# Designing a minibinder against a Colwellia DUF3718 protein

The target is a DUF3718 domain-containing protein from Colwellia.

Target sequence: MMRYKAAGIASIILLLITQSYSPKVMAYNMAQNICEYVAADDKRRFRSLLKAQRIKIRSIFDEITCNGKNILFFAAASNANDVGEMIIKKLPRKVLGELVDELIIASPTLGTIAKERAG

Starting binder: MREFLERELKISIKQYIQLKKDMKEPILKVFKPFAEKTLQKIKTKIQTILELLEIVEIIENNN

Structure prediction before any mutation:
Amino acid sequence: MMRYKAAGIASIILLLITQSYSPKVMAYNMAQNICEYVAADDKRRFRSLLKAQRIKIRSIFDEITCNGKNILFFAAASNANDVGEMIIKKLPRKVLGELVDELIIASPTLGTIAKERAG
Amino acid sequence: MREFLERELKISIKQYIQLKKDMKEPILKVFKPFAEKTLQKIKTKIQTILELLEIVEIIENNN
């Protein structure tokens, strides 16, 4: 009378219980984490998140703002020299050349690194 | 069981369509690999529900 297959089907049904798939909310949460890691100069967690999600620093620079700044100027405002240097190493030299003068004012350290890389 | 699976199917199809639309937004362009992985998870769930509905049909036909 008892069905062992009923227990197996119930287990599969439990795995199908409705989950909220909210990728937009998760993406905004990850963007918030990126800003927090930059502010803390947390190179390890910043790199780990980018690697885990297979995202490029250039995409973050182009599309994400932290307190109204791109991640490089946010790093400058936060005195985040380790993460700031990592960002500079991944940006094209032409892009760096266009922002060096402003970056030097925001952070002499990062501005100098960017000027050397640009050329 | 059939009613539950059909409800979950409808929800999952709606989620799939919505995510495809949302992937045009800049935030999900940055996180494209994450968004694609989530899309594949929803697709796999839909396929599993369709297979379970087929099993339910076989069970009902054996009675």

All structures and effects on binding described here are computed predictions, not measurements.

## The binder's ends and central segment

Problem: Binder Leu5 only grazes target Leu16, while binder Leu52 rests against target Ile12. What does tyrosine in place of both leucines do?

Solution: The pair is expected to make little difference, so the starting design remains the incumbent, the best so far. Tyr5 reaches target Ile13 and Ile17, and Tyr52 meets target Ile9 and Ile13. Binder Phe4 and Ile49 lose contacts, however, so gains and losses may cancel.

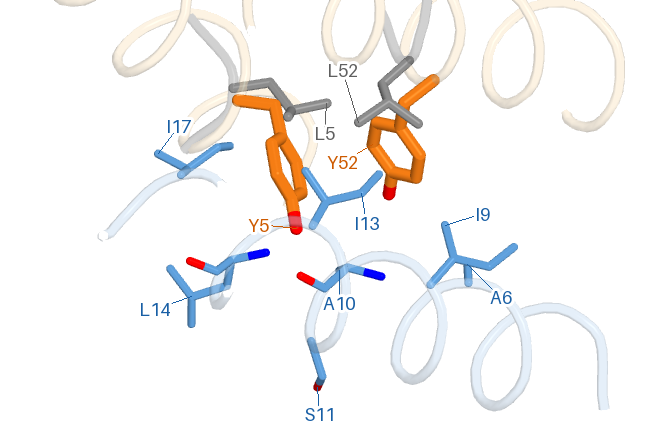
Tyrosine in place of Leu5 and Leu52 near target Ile9, Ile13 and Ile17, with old side chains gray, new ones orange and target residues blue. Dashes in these pictures mark polar contacts in a single prediction; the text counts only contacts that most of the models share.

Problem: Binder Glu25 forms a salt bridge with target Lys24, and binder Pro33 leans on target Arg54. How does a design with lysine in place of Glu25 and asparagine in place of Pro33 fare?

Solution: These edits are expected to hurt badly. No reliable bound arrangement emerges. Lysine may repel target Lys24, and losing proline may loosen the start of the binder's third helix, but the trial cannot separate these effects.

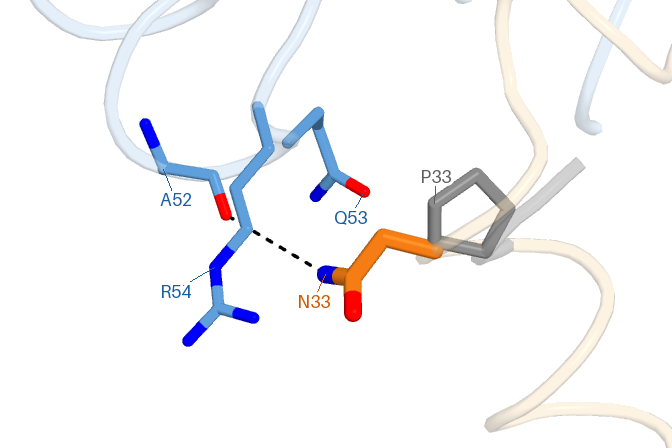
Asparagine in place of Pro33, beside target Gln53 and Arg54.

Problem: What about aspartate in place of Glu25, the binder loop residue paired with target Lys24?

Solution: This edit is expected to help, and the variant becomes the incumbent. Asp25 lies against target Tyr28 and hydrogen-bonds to it. Binder Leu28 gains contact with target Ala27, though binder Phe31 loses target Ile64. The shorter acid probably lets the loop settle more snugly while keeping its negative charge.

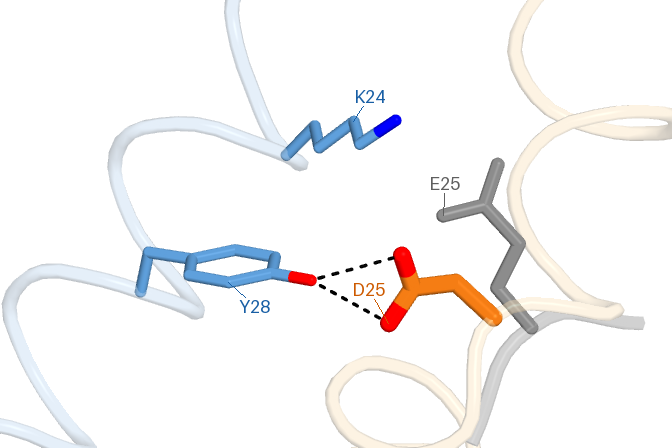
Aspartate in place of Glu25, with target Lys24 and Tyr28.

Problem: Ile27, in the binder's second helix, sits against target Ala27 and Tyr28. What follows from tyrosine in place of Ile27?

Solution: Tyrosine is expected to hurt severely. The binder can no longer be placed with confidence. A long aromatic side chain with a polar tip may not fit the space that isoleucine fills.

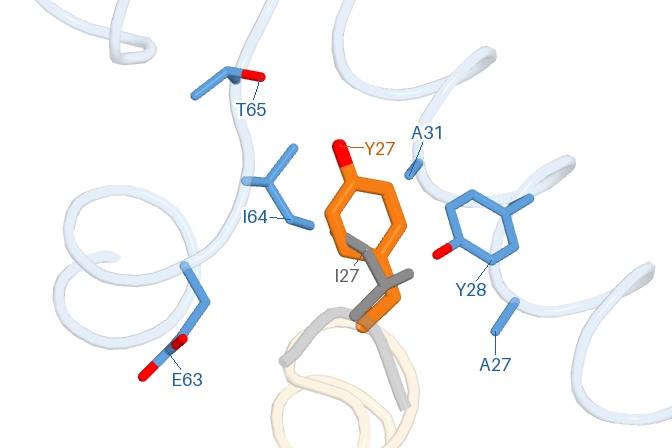
Tyrosine in place of Ile27, near target Ala27, Tyr28 and Ala31.

Problem: Binder Asp25 hydrogen-bonds to target Tyr28, and Phe34, in the binder's third helix, covers target Pro23, Met26 and Met30. What happens with lysine in place of Asp25 and methionine in place of Phe34?

Solution: Together they are expected to hurt a great deal. The prediction yields no convincing complex. A positive charge near target Lys24 and the loss of an aromatic ring could both contribute.

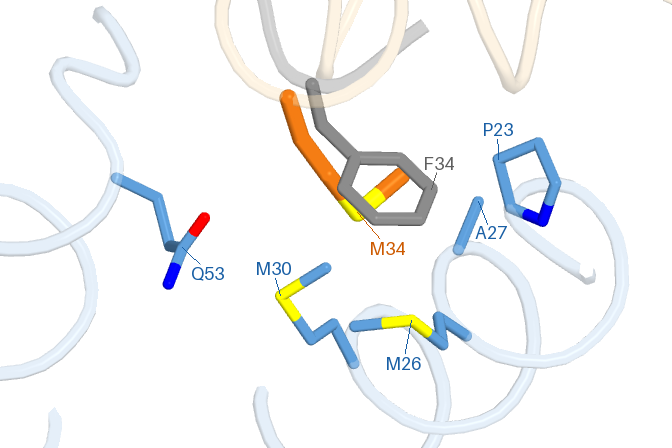
Methionine in place of Phe34, near target Pro23, Met26 and Met30.

Problem: In the binder's second helix, Leu28 touches target Lys24 and Ala27, while Val30 meets target Ser59, Ile60, Glu63 and Ile64. How do asparagine in place of Leu28 and lysine in place of Val30 perform?

Solution: The combination is expected to hurt greatly. The binding geometry becomes uncertain. Both edits put polar groups where hydrocarbon meets the target, and stripping water from them is probably costly.

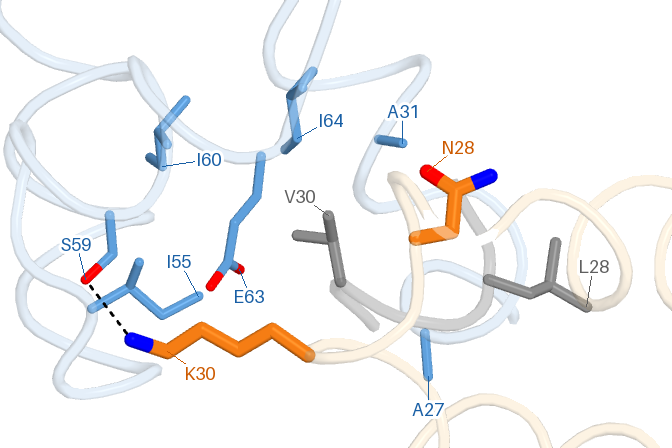
Asparagine in place of Leu28 and lysine in place of Val30, near target Ala27, Glu63 and Ile64.

## The third helix and its neighbours

Problem: Gln47, in the binder's third helix, has no lasting contact with the target. What does glutamate in place of Gln47 change?

Solution: It is expected neither to help nor to hurt, and the incumbent stays. Glu47 also makes no stable contact, which probably explains why the added charge matters so little.

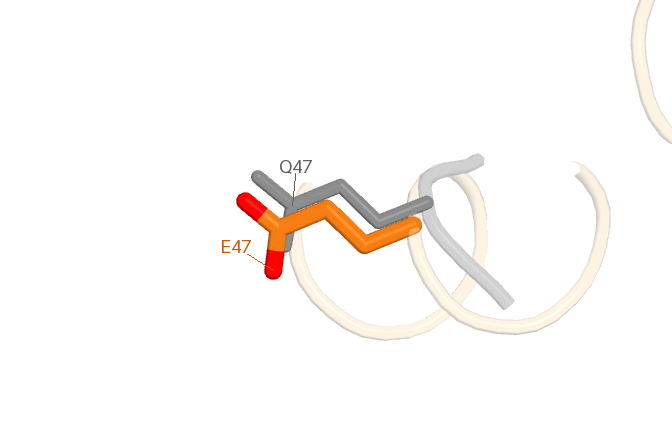
Glutamate in place of Gln47, with no target residue close enough to show.

Problem: Binder Ile27 contacts target Ala27 and Tyr28, and binder Phe34 contacts target Pro23, Met26 and Met30. What comes of proline in place of Ile27 and glutamate in place of Phe34?

Solution: This pairing is expected to hurt sharply. No dependable pose is found. Proline may distort the second helix, while glutamate brings charge to a nonpolar patch, and either could be enough.

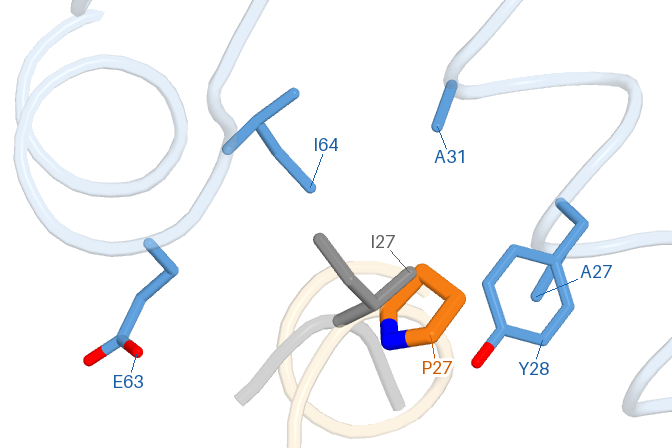
Proline in place of Ile27, near target Ala27 and Tyr28.

Problem: Binder Phe34 lies on target Pro23, Met26 and Met30, whereas binder Lys41 just brushes target Tyr21. What is the effect of methionine in place of Phe34 with glutamine in place of Lys41?

Solution: The edits are expected to hurt. Met34 keeps the ring's partners and adds target Ala27, and Gln41 remains marginal. Other contacts appear, but binder Asp25, Leu28 and Phe31 lose their packing against target Tyr28, Ala27 and Ala31, respectively. The rearranged interface seems to fit less well.

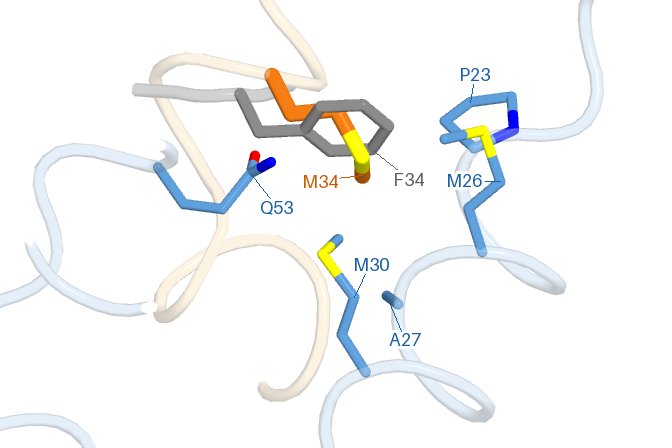
Methionine in place of Phe34, among target Pro23, Met26, Ala27 and Met30.

Problem: Binder Pro33 touches target Arg54, and its neighbour Phe34 covers the patch around target Met26. How does asparagine in place of Pro33 combine with glutamate in place of Phe34?

Solution: The two are expected to hurt substantially. There is no trustworthy complex to inspect. Burying a carboxylate against methionines is a plausible cause, although the lost proline may also count.

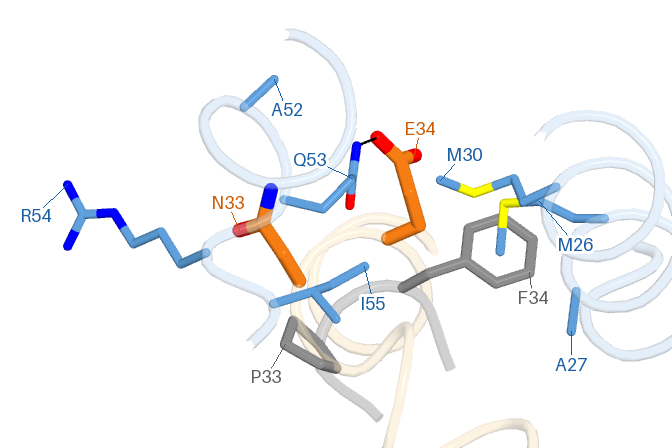
Asparagine in place of Pro33 and glutamate in place of Phe34, near target Met26, Met30 and Arg54.

Problem: What if the only edit is methionine in place of Phe34, the ring facing target Pro23, Met26 and Met30?

Solution: Even alone, it is expected to hurt. Met34 again adds target Ala27, and binder Asp25, Leu28 and Phe31 lose the same packing as before, so those losses do not require the edit at position 41. A flexible chain may support the surrounding interface less well than a flat, rigid ring, despite touching more residues.

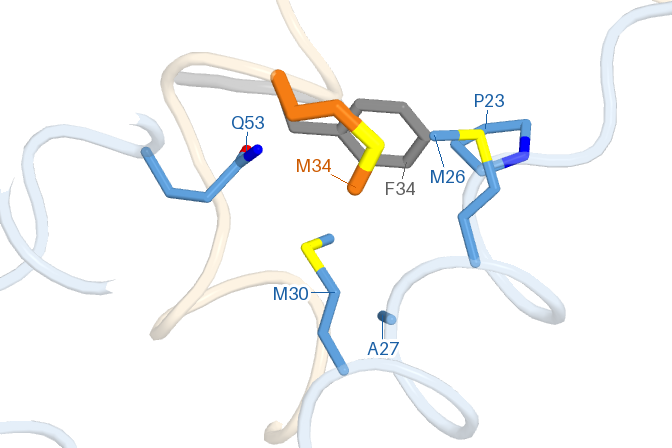
Methionine in place of Phe34, facing target Met26, Ala27 and Met30.

Problem: Binder Asp25 engages target Tyr28, and binder Leu28 rests on target Lys24 and Ala27. What results from glutamate in place of Asp25 and valine in place of Leu28?

Solution: These edits are expected to hurt heavily. The binder finds no well-defined position. Glutamate merely restores the starting residue, which does allow a modelled complex, so suspicion also falls on valine, which has less reach than leucine and suits helices less well.

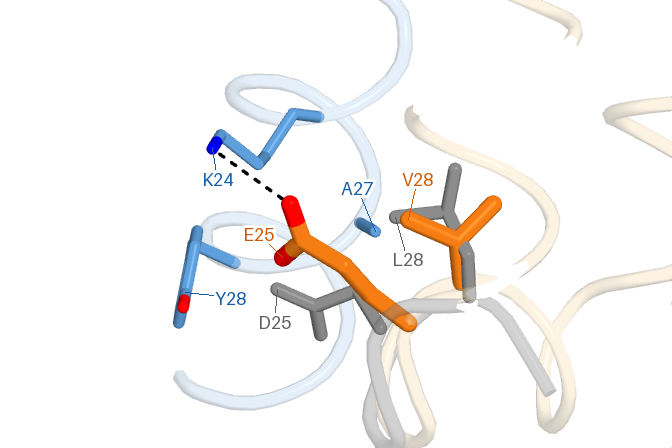
Glutamate in place of Asp25 and valine in place of Leu28, with target Lys24, Ala27 and Tyr28.

Problem: Binder Val30 sits against target Ser59, Ile60, Glu63 and Ile64, and binder Phe34 against target Pro23, Met26 and Met30. What do lysine in place of Val30 and glutamate in place of Phe34 do?

Solution: They are expected to hurt markedly. No clear binding mode is predicted. Lysine could in principle pair with target Glu63, but placing charges at two hydrophobic contacts probably costs far more.

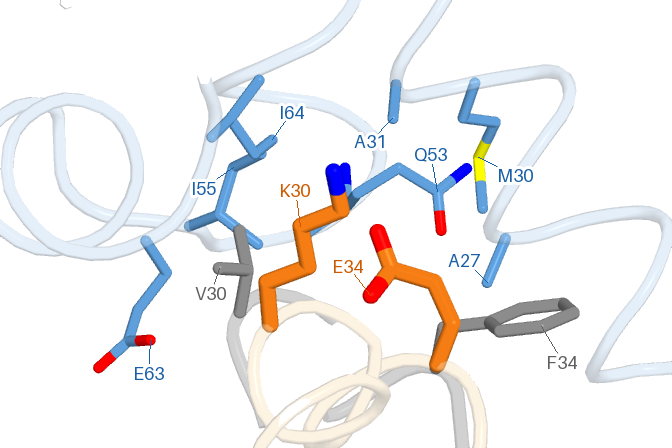
Lysine in place of Val30 and glutamate in place of Phe34, overlaid on the earlier design's pose near target Met30, Glu63 and Ile64.

## The flanks and centre of the interface

Problem: Glu8, in the binder's first helix, has no consistent partner on the target. How does glutamine in place of Glu8 compare?

Solution: Predicted binding is essentially unchanged, and the edit is not kept. Gln8 finds no regular partner either, so this charge appears to contribute little.

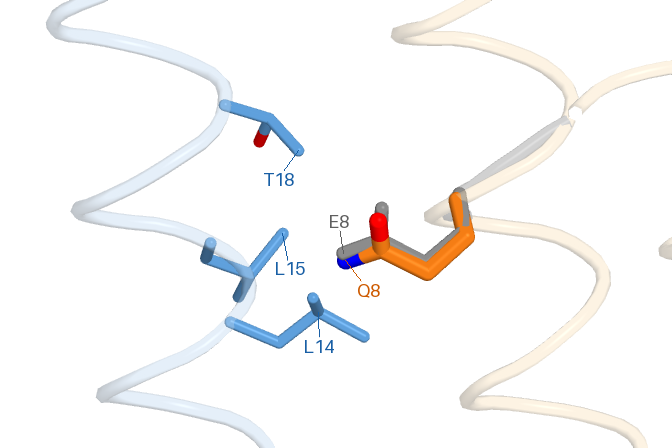
Glutamine in place of Glu8, with the old binder overlaid on the new pose near target Leu14, Leu15 and Thr18.

Problem: Binder Lys45 and Ile49 both touch target Leu16 from the third helix. What happens with asparagine in place of Lys45 and glycine in place of Ile49?

Solution: The expected effect is roughly neutral, leaving the incumbent as it is. Neither new residue keeps a stable hold on the target, which suggests that these peripheral contacts carry little weight.

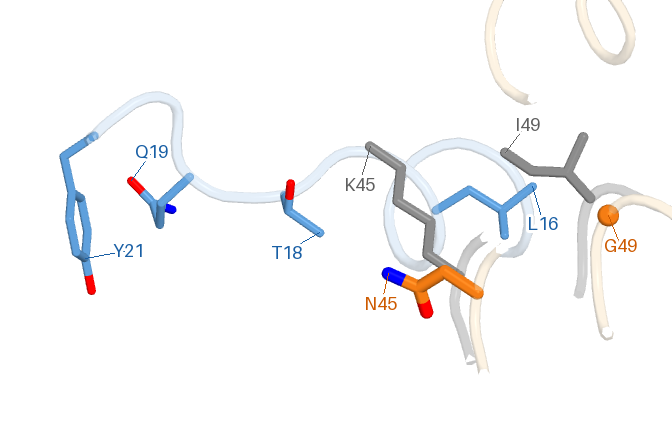
Asparagine in place of Lys45 and glycine in place of Ile49, near target Leu16 and Gln19.

Problem: Binder Asp25 hydrogen-bonds to target Tyr28, while binder Lys45 lies along target Leu16. What about tyrosine in place of Asp25 and valine in place of Lys45?

Solution: This pair is expected to hurt badly. The model settles on no credible arrangement. Since the previous trial tolerates losing Lys45, the bulky, uncharged Tyr25 is the likelier cause, though valine is not tested alone.

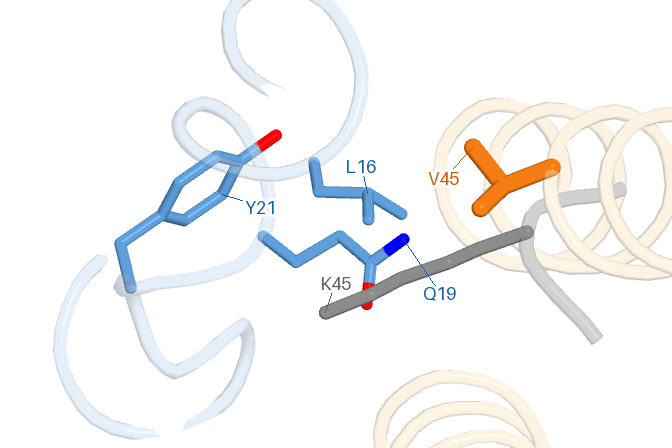
Valine in place of Lys45, near target Leu16, Gln19 and Tyr21.

Problem: Binder Phe34 presents its ring to target Pro23, Met26 and Met30. How does tyrosine in place of Phe34 fare?

Solution: The added hydroxyl is expected to hurt severely. Confidence in the bound structure is lost. This patch probably offers neither room nor a hydrogen-bond partner for the hydroxyl, which would also explain why nonpolar methionine does less damage.

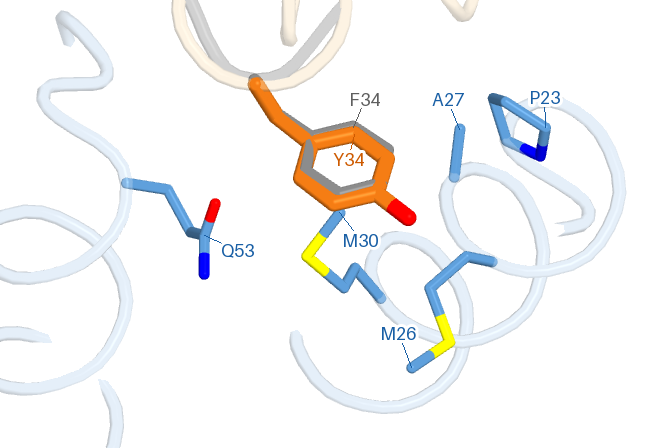
Tyrosine in place of Phe34, beside target Pro23, Met26 and Met30.

Problem: Binder Pro33 meets target Arg54, and binder Thr38 touches target Tyr21 and Pro23. What follows from histidine in place of Pro33 and asparagine in place of Thr38?

Solution: Together the edits are expected to help, and both enter the incumbent. His33 keeps the contact with target Arg54, while Asn38 retains only target Pro23. These contacts do not explain the gain, and neither edit can be credited alone.

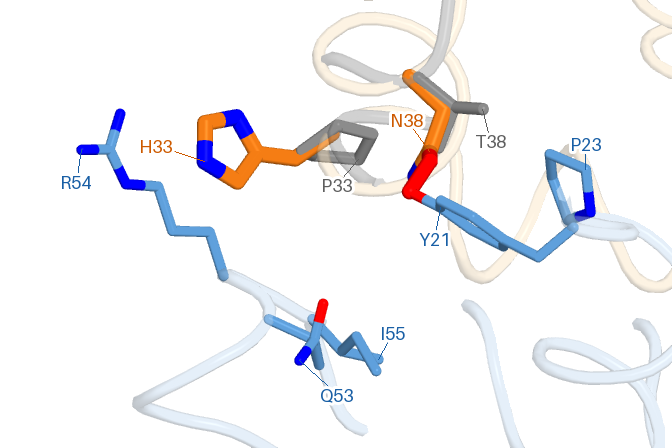
Histidine in place of Pro33 and asparagine in place of Thr38, near target Tyr21, Pro23 and Arg54.

## The whole interface

The best design carries aspartate in place of Glu25, histidine in place of Pro33 and asparagine in place of Thr38. Relative to the start, these edits are expected to help greatly.

Final binder: MREFLERELKISIKQYIQLKKDMKDPILKVFKHFAEKNLQKIKTKIQTILELLEIVEIIENNN

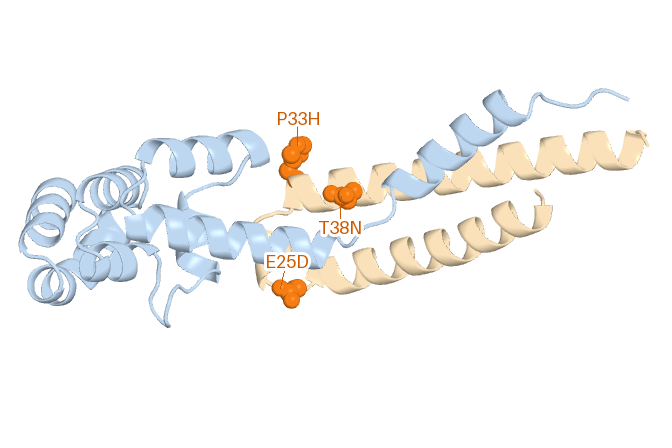
The final complex, with the target pale blue, the binder pale orange and side chains that differ from the start as orange spheres.

The predictions favor a closely fitted hydrophobic centre. Binder position 34 does best with phenylalanine over target Pro23, Met26 and Met30, and position 27 with isoleucine against target Ala27, Tyr28 and Ala31. Binder Leu28 and Val30 also look worth keeping, on the evidence of paired edits. Binder Phe31 makes broad contact, including target Met30, Ile34 and Ile55, but is never varied.

Around that centre, they favor a short acid at binder position 25, which in the final model both hydrogen-bonds to target Tyr28 and forms a salt bridge with target Lys24, along with His33 and Asn38 as a pair on the binder. Binder positions 5, 8, 45, 47, 49 and 52 tolerate some change without predicted gain. The edits to avoid are those that bring charge, polar groups or extra bulk into the hydrophobic centre, or remove the acid beside it.